The binder covered a largely hydrophobic helical face of a bacterial polyketide cyclase, together with the neighboring strands and a loop. Everything said here about structure and binding came from computational prediction, with nothing measured.

Target sequence: MIGFQFTEHIDRPPRDVFAVLADPTRSVDYVEGVVRSVKVADEPLAEGSMIEETRLVKGKESTGRLRIVTLDPPSTFAITSEAEGITATYRYRLHPEAAGTRIEWTCELEATGLRRVMLPLVAAISKKEDGDHLVRLKAYVESQHNAGAAS

Starting binder: MSEEELVKEVLENLKEFAAYIMGPDGAKGARKAPKRLEPLSEEEARRVVEKAMELFFREEEEQ

In silico complex, binder last:
């Protein structure tokens, strides 16, 4: 496996964390650089659903599509993207921990042939760029109001 | 092109890809970098990538 993993504790139960992860309209509030994120079809999300995401980088918007490959509430959510023979799969695994959640977030990179030679560098760059992702998610989820959040 | 220039170009292309793996700038980087490595043997390509990783981490330390 070529990629990276981060872990974090979020002081909210897995169902609350999962609800945030699986709602693309919330991505703008915690995913760095994302200015728009919407489901492509006007239907409830399911495995195979596409999400269209727009990011602002150096003042320029760039739009792409993600496909949901695992939607298993409240424990696992995974999306994939592909460009030019390189595939990235981002997976969240949620485990109960005390009254909250232990979250594992992985990126797994795949490619064949010569492109595989590049993957360690892609992983290193992506790990650096995404190093605050779970910290941002934690801050967002823990700031949300809900009936069960009297902590 | 020199090895140093190749290393820098591969690194820059893959920075574009890693930042926006699904967007058009990412796709451009993902297309360009392997084209630069195609003339090389697998061993040579790995060496270029290793040097690009060293350059990446050195640049990060300077920031």
């Amino acid at each position: 496996m070529i990629g990276f993993q981060f872990t974090e504790h979020i002081d909210r139960p897995p169902r609350d964390v999962f609800a945030v992860l699986a709602d693309p309209t919330r991505s703008v509030d915690y995913v760095e650089g994302v200015v728009r994120s919407v489901k492509v079809a006007d239907e409830p999300l399911a495995e195979g659903s596409m999400i269209e995401e727009t990011r602002l980088v150096k003042g320029k918007e760039s739009t792409g599509r993600l496909r949901i490959v695992t939607l298993d509430p409240p424990s696992t959510f995974a999306i994939t993207s592909e460009a030019e023979g390189i595939t990235a799969t981002y997976r969240y695994r949620l485990h109960p921990e005390a009254a909250g959640t232990r979250i594992e977030w992985t990126c797994e990179l795949e490619a064949t042939g010569l492109r595989r030679v590049m993957l360690p560098l892609v992983a290193a760059i992506s790990k650096k760029e995404d190093g605050d992702h779970l910290v941002r998610l934690k801050a967002y989820v823990e700031s949300q109001h809900n009936a069960g959040a009297a902590s | 092109m020199s090895e140093e220039e190749l290393v820098k170009e591969v690194l820059e292309n893959l920075k574009e890809f890693a930042a926006y793996i699904m967007g058009p700038d990412g796709a451009k980087g993902a297309r360009k970098a392997p084209k630069r490595l195609e003339p090389l043997s697998e061993e040579e390509a790995r060496r270029v990538v290793e040097k690009a990783m060293e350059l990446f981490f050195r640049e990060e330390e300077e920031q």

The three helices of this 63-residue minibinder lay against the target's helical stretch from L114 to K128, while the loop after binder helix 1 reached over the strands. Each design carried one edit and was compared with the baseline, the best design up to that point.

The first design changed M to Y at position 53, in binder helix 3, and ranked worse. Methionine had rested on target P120 and L121. Tyrosine kept both and reached A124, but binder E38 lost target L114. A rigid, polar-tipped ring may have suited this hydrophobic surface less well than a flexible chain.

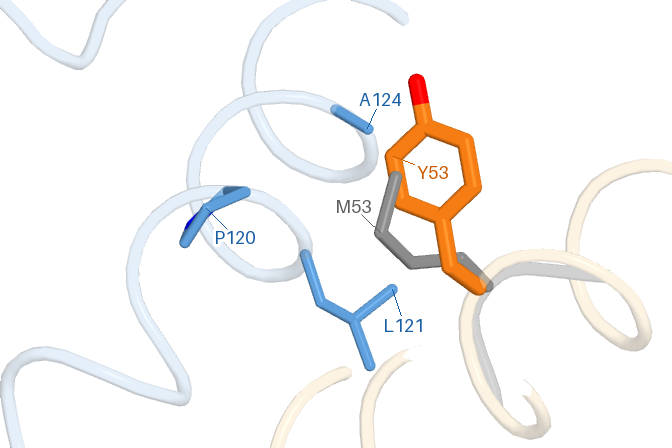
M to Y at position 53 beside target P120, L121 and A124, with the old side chain gray, the new one orange and the target's residues blue. In every panel, a dashed line is a polar contact in that particular model; a bond that most other predictions lack is treated as absent in the text.

With D to I at position 25, in helix 2, predicted binding was weaker. Aspartate had formed a salt bridge with target K60, whereas isoleucine found no lasting partner, and binder A30 came off target E84. A hydrophobic side chain probably had little to offer this polar patch.

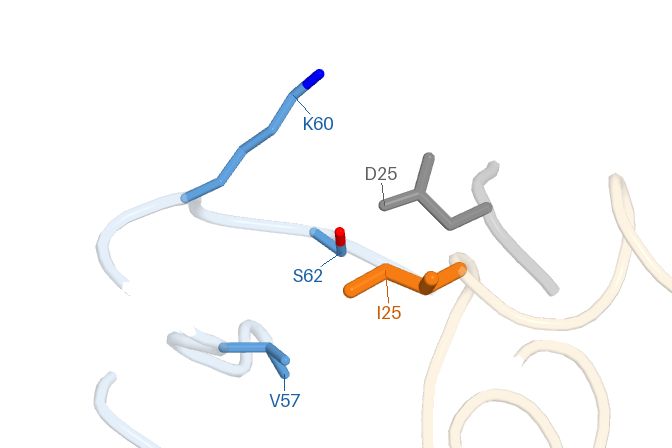
D to I at position 25, with target V57, K60 and S62.

Changing P to L at position 34, also in helix 2, gave a design expected to be a stronger binder. Proline had touched target R115 and M118; leucine lay against L114 and R115, and binder M22 gained target Y90. Proline tends to distort a helix, so replacing it may have let this one sit better on the target. L34 entered the baseline.

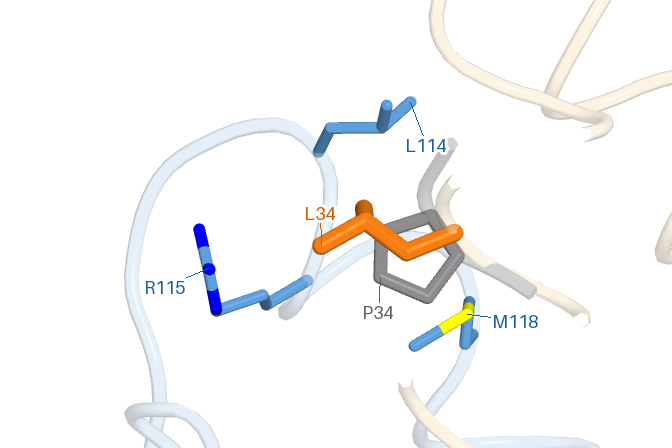
P to L at position 34, with target L114, R115 and M118.

The design with P to E at position 24, early in helix 2, ranked better. Proline had only grazed target T63 and G64, while the glutamate's backbone hydrogen-bonded to the backbone of T63. Binder A18 gained target S126 and binder Y20 gained target E53 and T63, though binder D25 lost a hydrogen bond to target S62. The benefit plausibly came from the main chain, since proline lacks the amide hydrogen that other residues can donate. E24 joined L34 in the baseline.

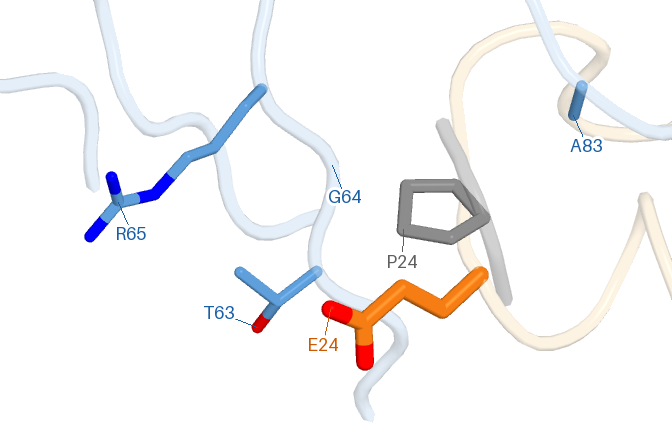
P to E at position 24, with target T63, G64, R65 and A83.

V to A at position 49, in helix 3, left predicted binding about the same. Valine had covered target V117, M118 and L121, and alanine reached only V117. Binder L34 lost target L114, but binder F56 picked up target L121, which may have partly compensated. The baseline kept valine.

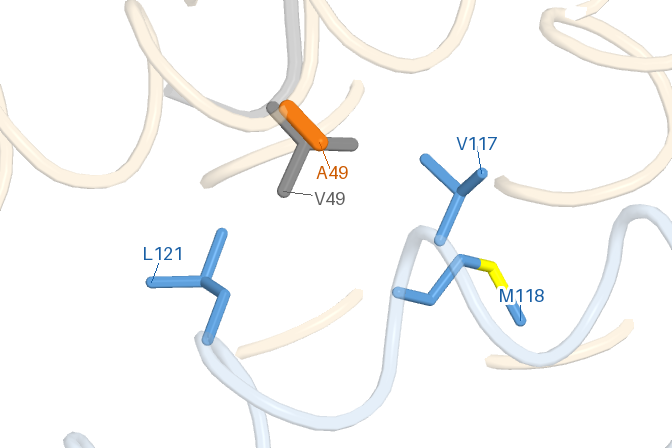
V to A at position 49, with target V117, M118 and L121.

After D to Q at position 25, the design ranked about level with the baseline. By this stage the aspartate simply leaned on target S62, without its earlier salt bridge. Glutamine hydrogen-bonded to S62 through its own backbone, while binder Y20 lost target T63. The negative charge appeared dispensable here, and the baseline stood.

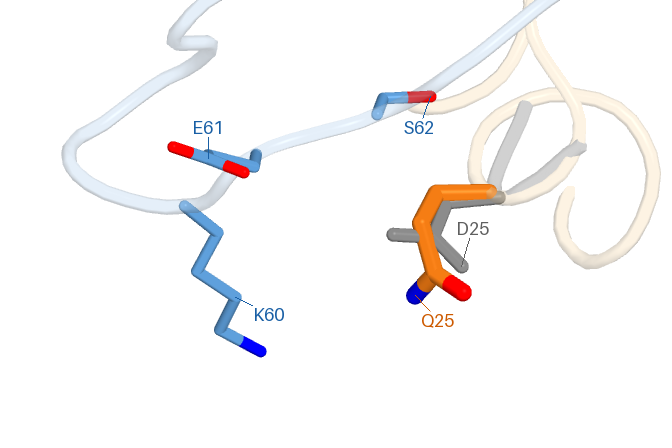
D to Q at position 25, with target K60, E61 and S62.

Predicted binding was weaker with F to L at position 56, in helix 3. The ring had spanned target A124, I125 and K128, and leucine fell short of K128. Binder V49 also lost target M118, and binder F57 lost target A124. The larger ring probably helped seat the whole helix against the target.

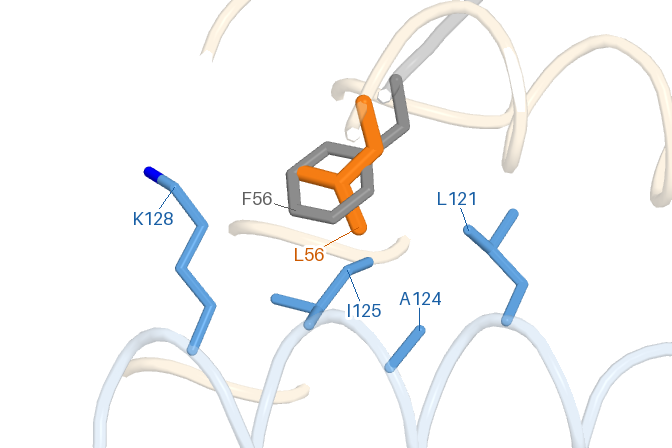
F to L at position 56, with target L121, A124, I125 and K128.

The edit E to Q at position 38, in helix 2, made no clear difference to the ranking. Glutamate had lain against target L114, which glutamine only brushed. Leucine offers no charge to pair with, so neutralizing this side chain presumably cost little. The edit was not kept.

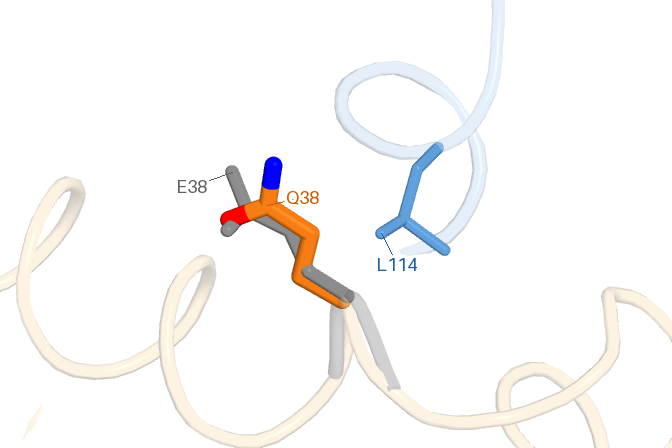
E to Q at position 38, with target L114.

A design with L to V at position 14, in helix 1, was expected to bind about as well as the baseline. Valine retained target L121 and V122 and traded M118 for I125. Binder L11 lost target L121 and binder Y20 lost target T63, while the backbone of binder D25 gained a hydrogen bond to target S62. This hydrophobic site seemed to accept either size, and leucine stayed.

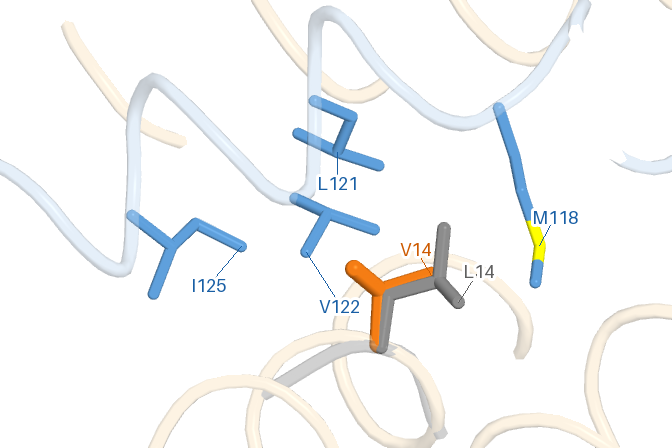
L to V at position 14, with target M118, L121, V122 and I125.

For E to D at position 60, near the end of helix 3, predicted binding was essentially unchanged. Both acids sat against target K128 and formed a salt bridge with it, the long lysine presumably making up for aspartate's shorter reach. The baseline kept glutamate.

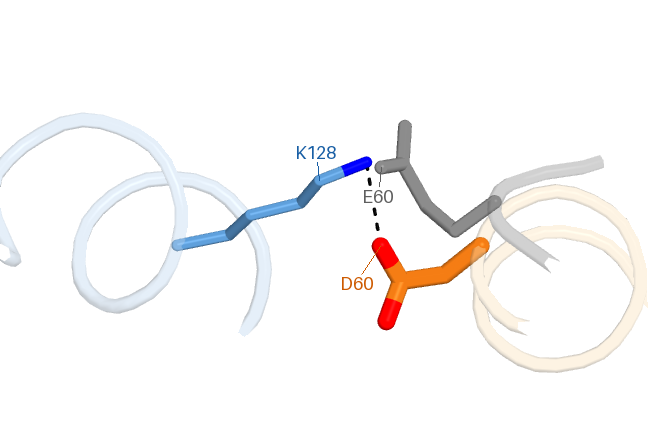
E to D at position 60, with target K128.

Y to F at position 20, in the binder's loop, ranked about the same. Tyrosine had hydrogen-bonded to target E53, including its backbone, and spread across R55, V57, S62 and T63. Phenylalanine, lacking the hydroxyl, gave up the hydrogen bonds and V57 but added G64, while binder M22 gained target T80 and A88. Covering the strands with a ring seemed to matter more than the hydrogen bonds. Tyrosine remained.

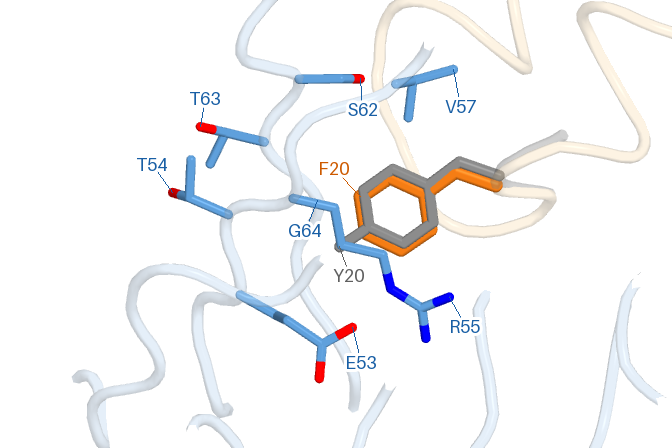
Y to F at position 20, with target E53, R55, V57, S62, T63 and G64.

With Y to W at position 20, the design was expected to be neither a stronger nor a weaker binder. Tryptophan also lost the hydrogen bonds, but covered everything tyrosine had and added target G64, and binder M22 gained target T80. The site apparently had room for a larger ring without rewarding it, so the baseline held.

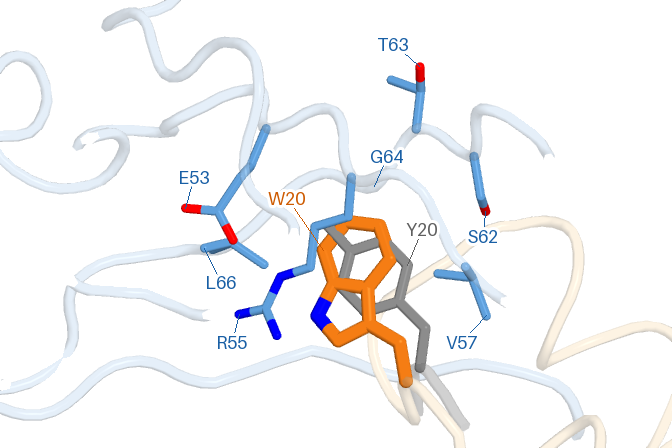
Y to W at position 20, with target E53, R55, V57, S62, T63, G64 and L66.

Changing D to N at position 25 had little effect on predicted binding. Asparagine stayed against target S62, bonded to it through its own backbone, and hydrogen-bonded to the backbone of target E61. Binder Y20 lost target T63. Bonds this near solvent may merely have replaced bonds to water, and the edit was not carried forward.

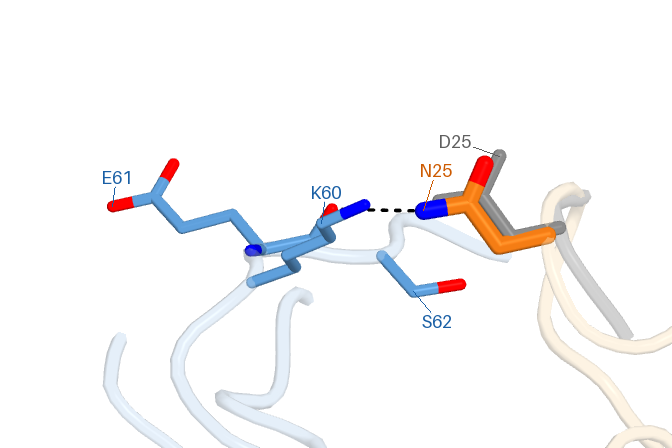
D to N at position 25, with target K60, E61 and S62.

D to S at position 25 ranked on a par with the baseline. Where aspartate had only touched target S62, serine hydrogen-bonded to it through backbone and side chain, and binder F56 gained target L121. Polar residues of quite different lengths thus looked interchangeable here. Aspartate stayed.

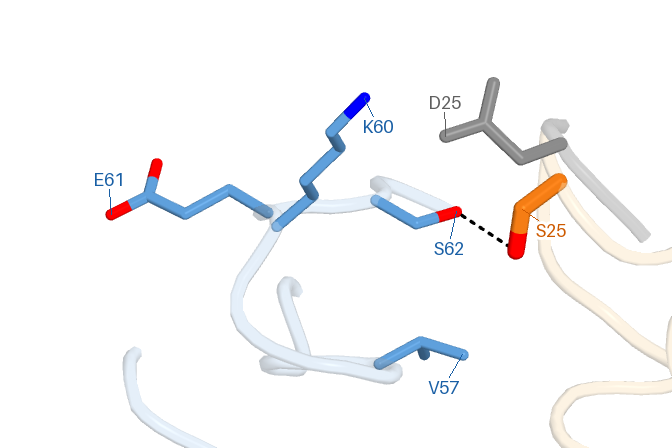
D to S at position 25, with target V57, K60, E61 and S62.

The design with L to V at position 34 was expected to be a comparable binder. Leucine by now touched target L114, R115 and M118, and valine kept R115 and M118. Reaching L114 from here therefore seemed optional, and the baseline was unchanged.

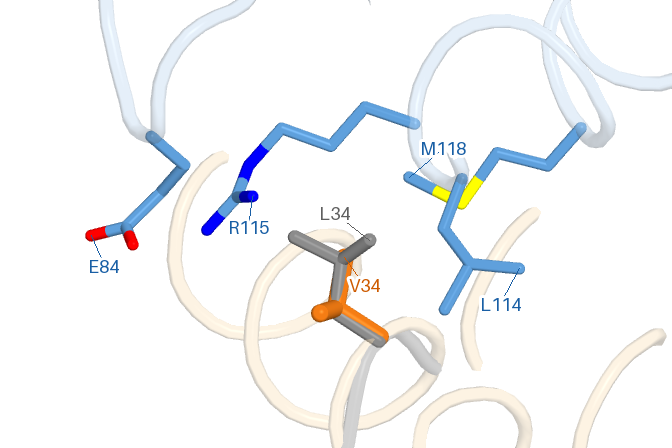
L to V at position 34, with target E84, L114, R115 and M118.

With L to P at position 34, predicted binding was far weaker. Proline touched target R115 and M118 just as valine had, so the contacts did not explain the drop. The likelier cause was proline's constrained backbone and missing amide hydrogen within helix 2. Leucine was retained.

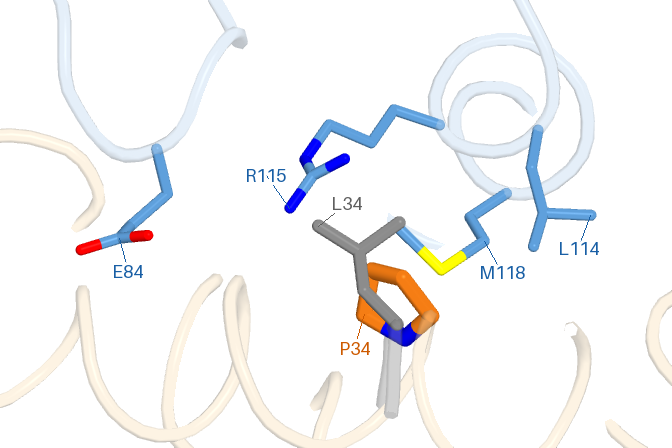
L to P at position 34, with target E84, L114, R115 and M118.

The best design overall combined P to L at position 34 with P to E at position 24. It ranked far better than the starting binder, and its interface was predicted with confidence.

Final binder: MSEEELVKEVLENLKEFAAYIMGEDGAKGARKALKRLEPLSEEEARRVVEKAMELFFREEEEQ

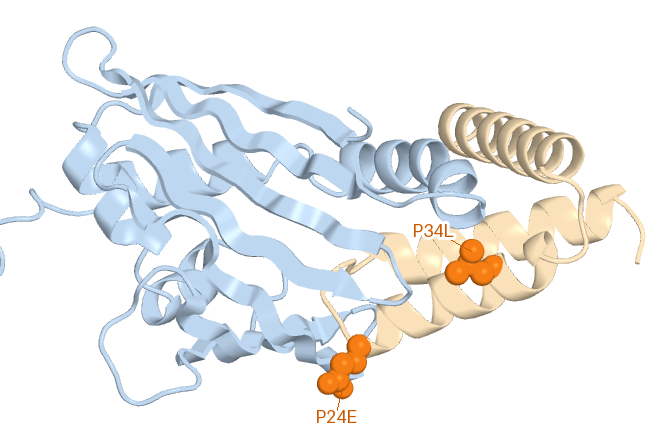
The whole final complex, with the target pale blue, the binder pale orange and the side chains that differ from the start shown as orange spheres.

Against this target, the predictions favored hydrophobic cover of the helical face from L114 to I125. Binder L11, L14, F17, A18, L34, L37, V49, M53, F56 and F57 supplied most of it, though only some were varied. Positions 14, 34 and 49 tolerated smaller aliphatic side chains, whereas 53 preferred methionine to tyrosine and 56 preferred phenylalanine to leucine. At binder position 60, either acid paired with target K128.

Over the target's strands, the predictions accepted any of the aromatic rings tried at binder position 20, with binder M22 lying against target L66, I79, S81 and Y90. They favored a backbone at position 24 able to hydrogen-bond with target T63, and a polar side chain at 25, charged or not. Extra hydrogen bonds there brought no clear gain. The choices to avoid were isoleucine at 25, tyrosine at 53, leucine at 56, and proline in helix 2, at 24 and especially at 34.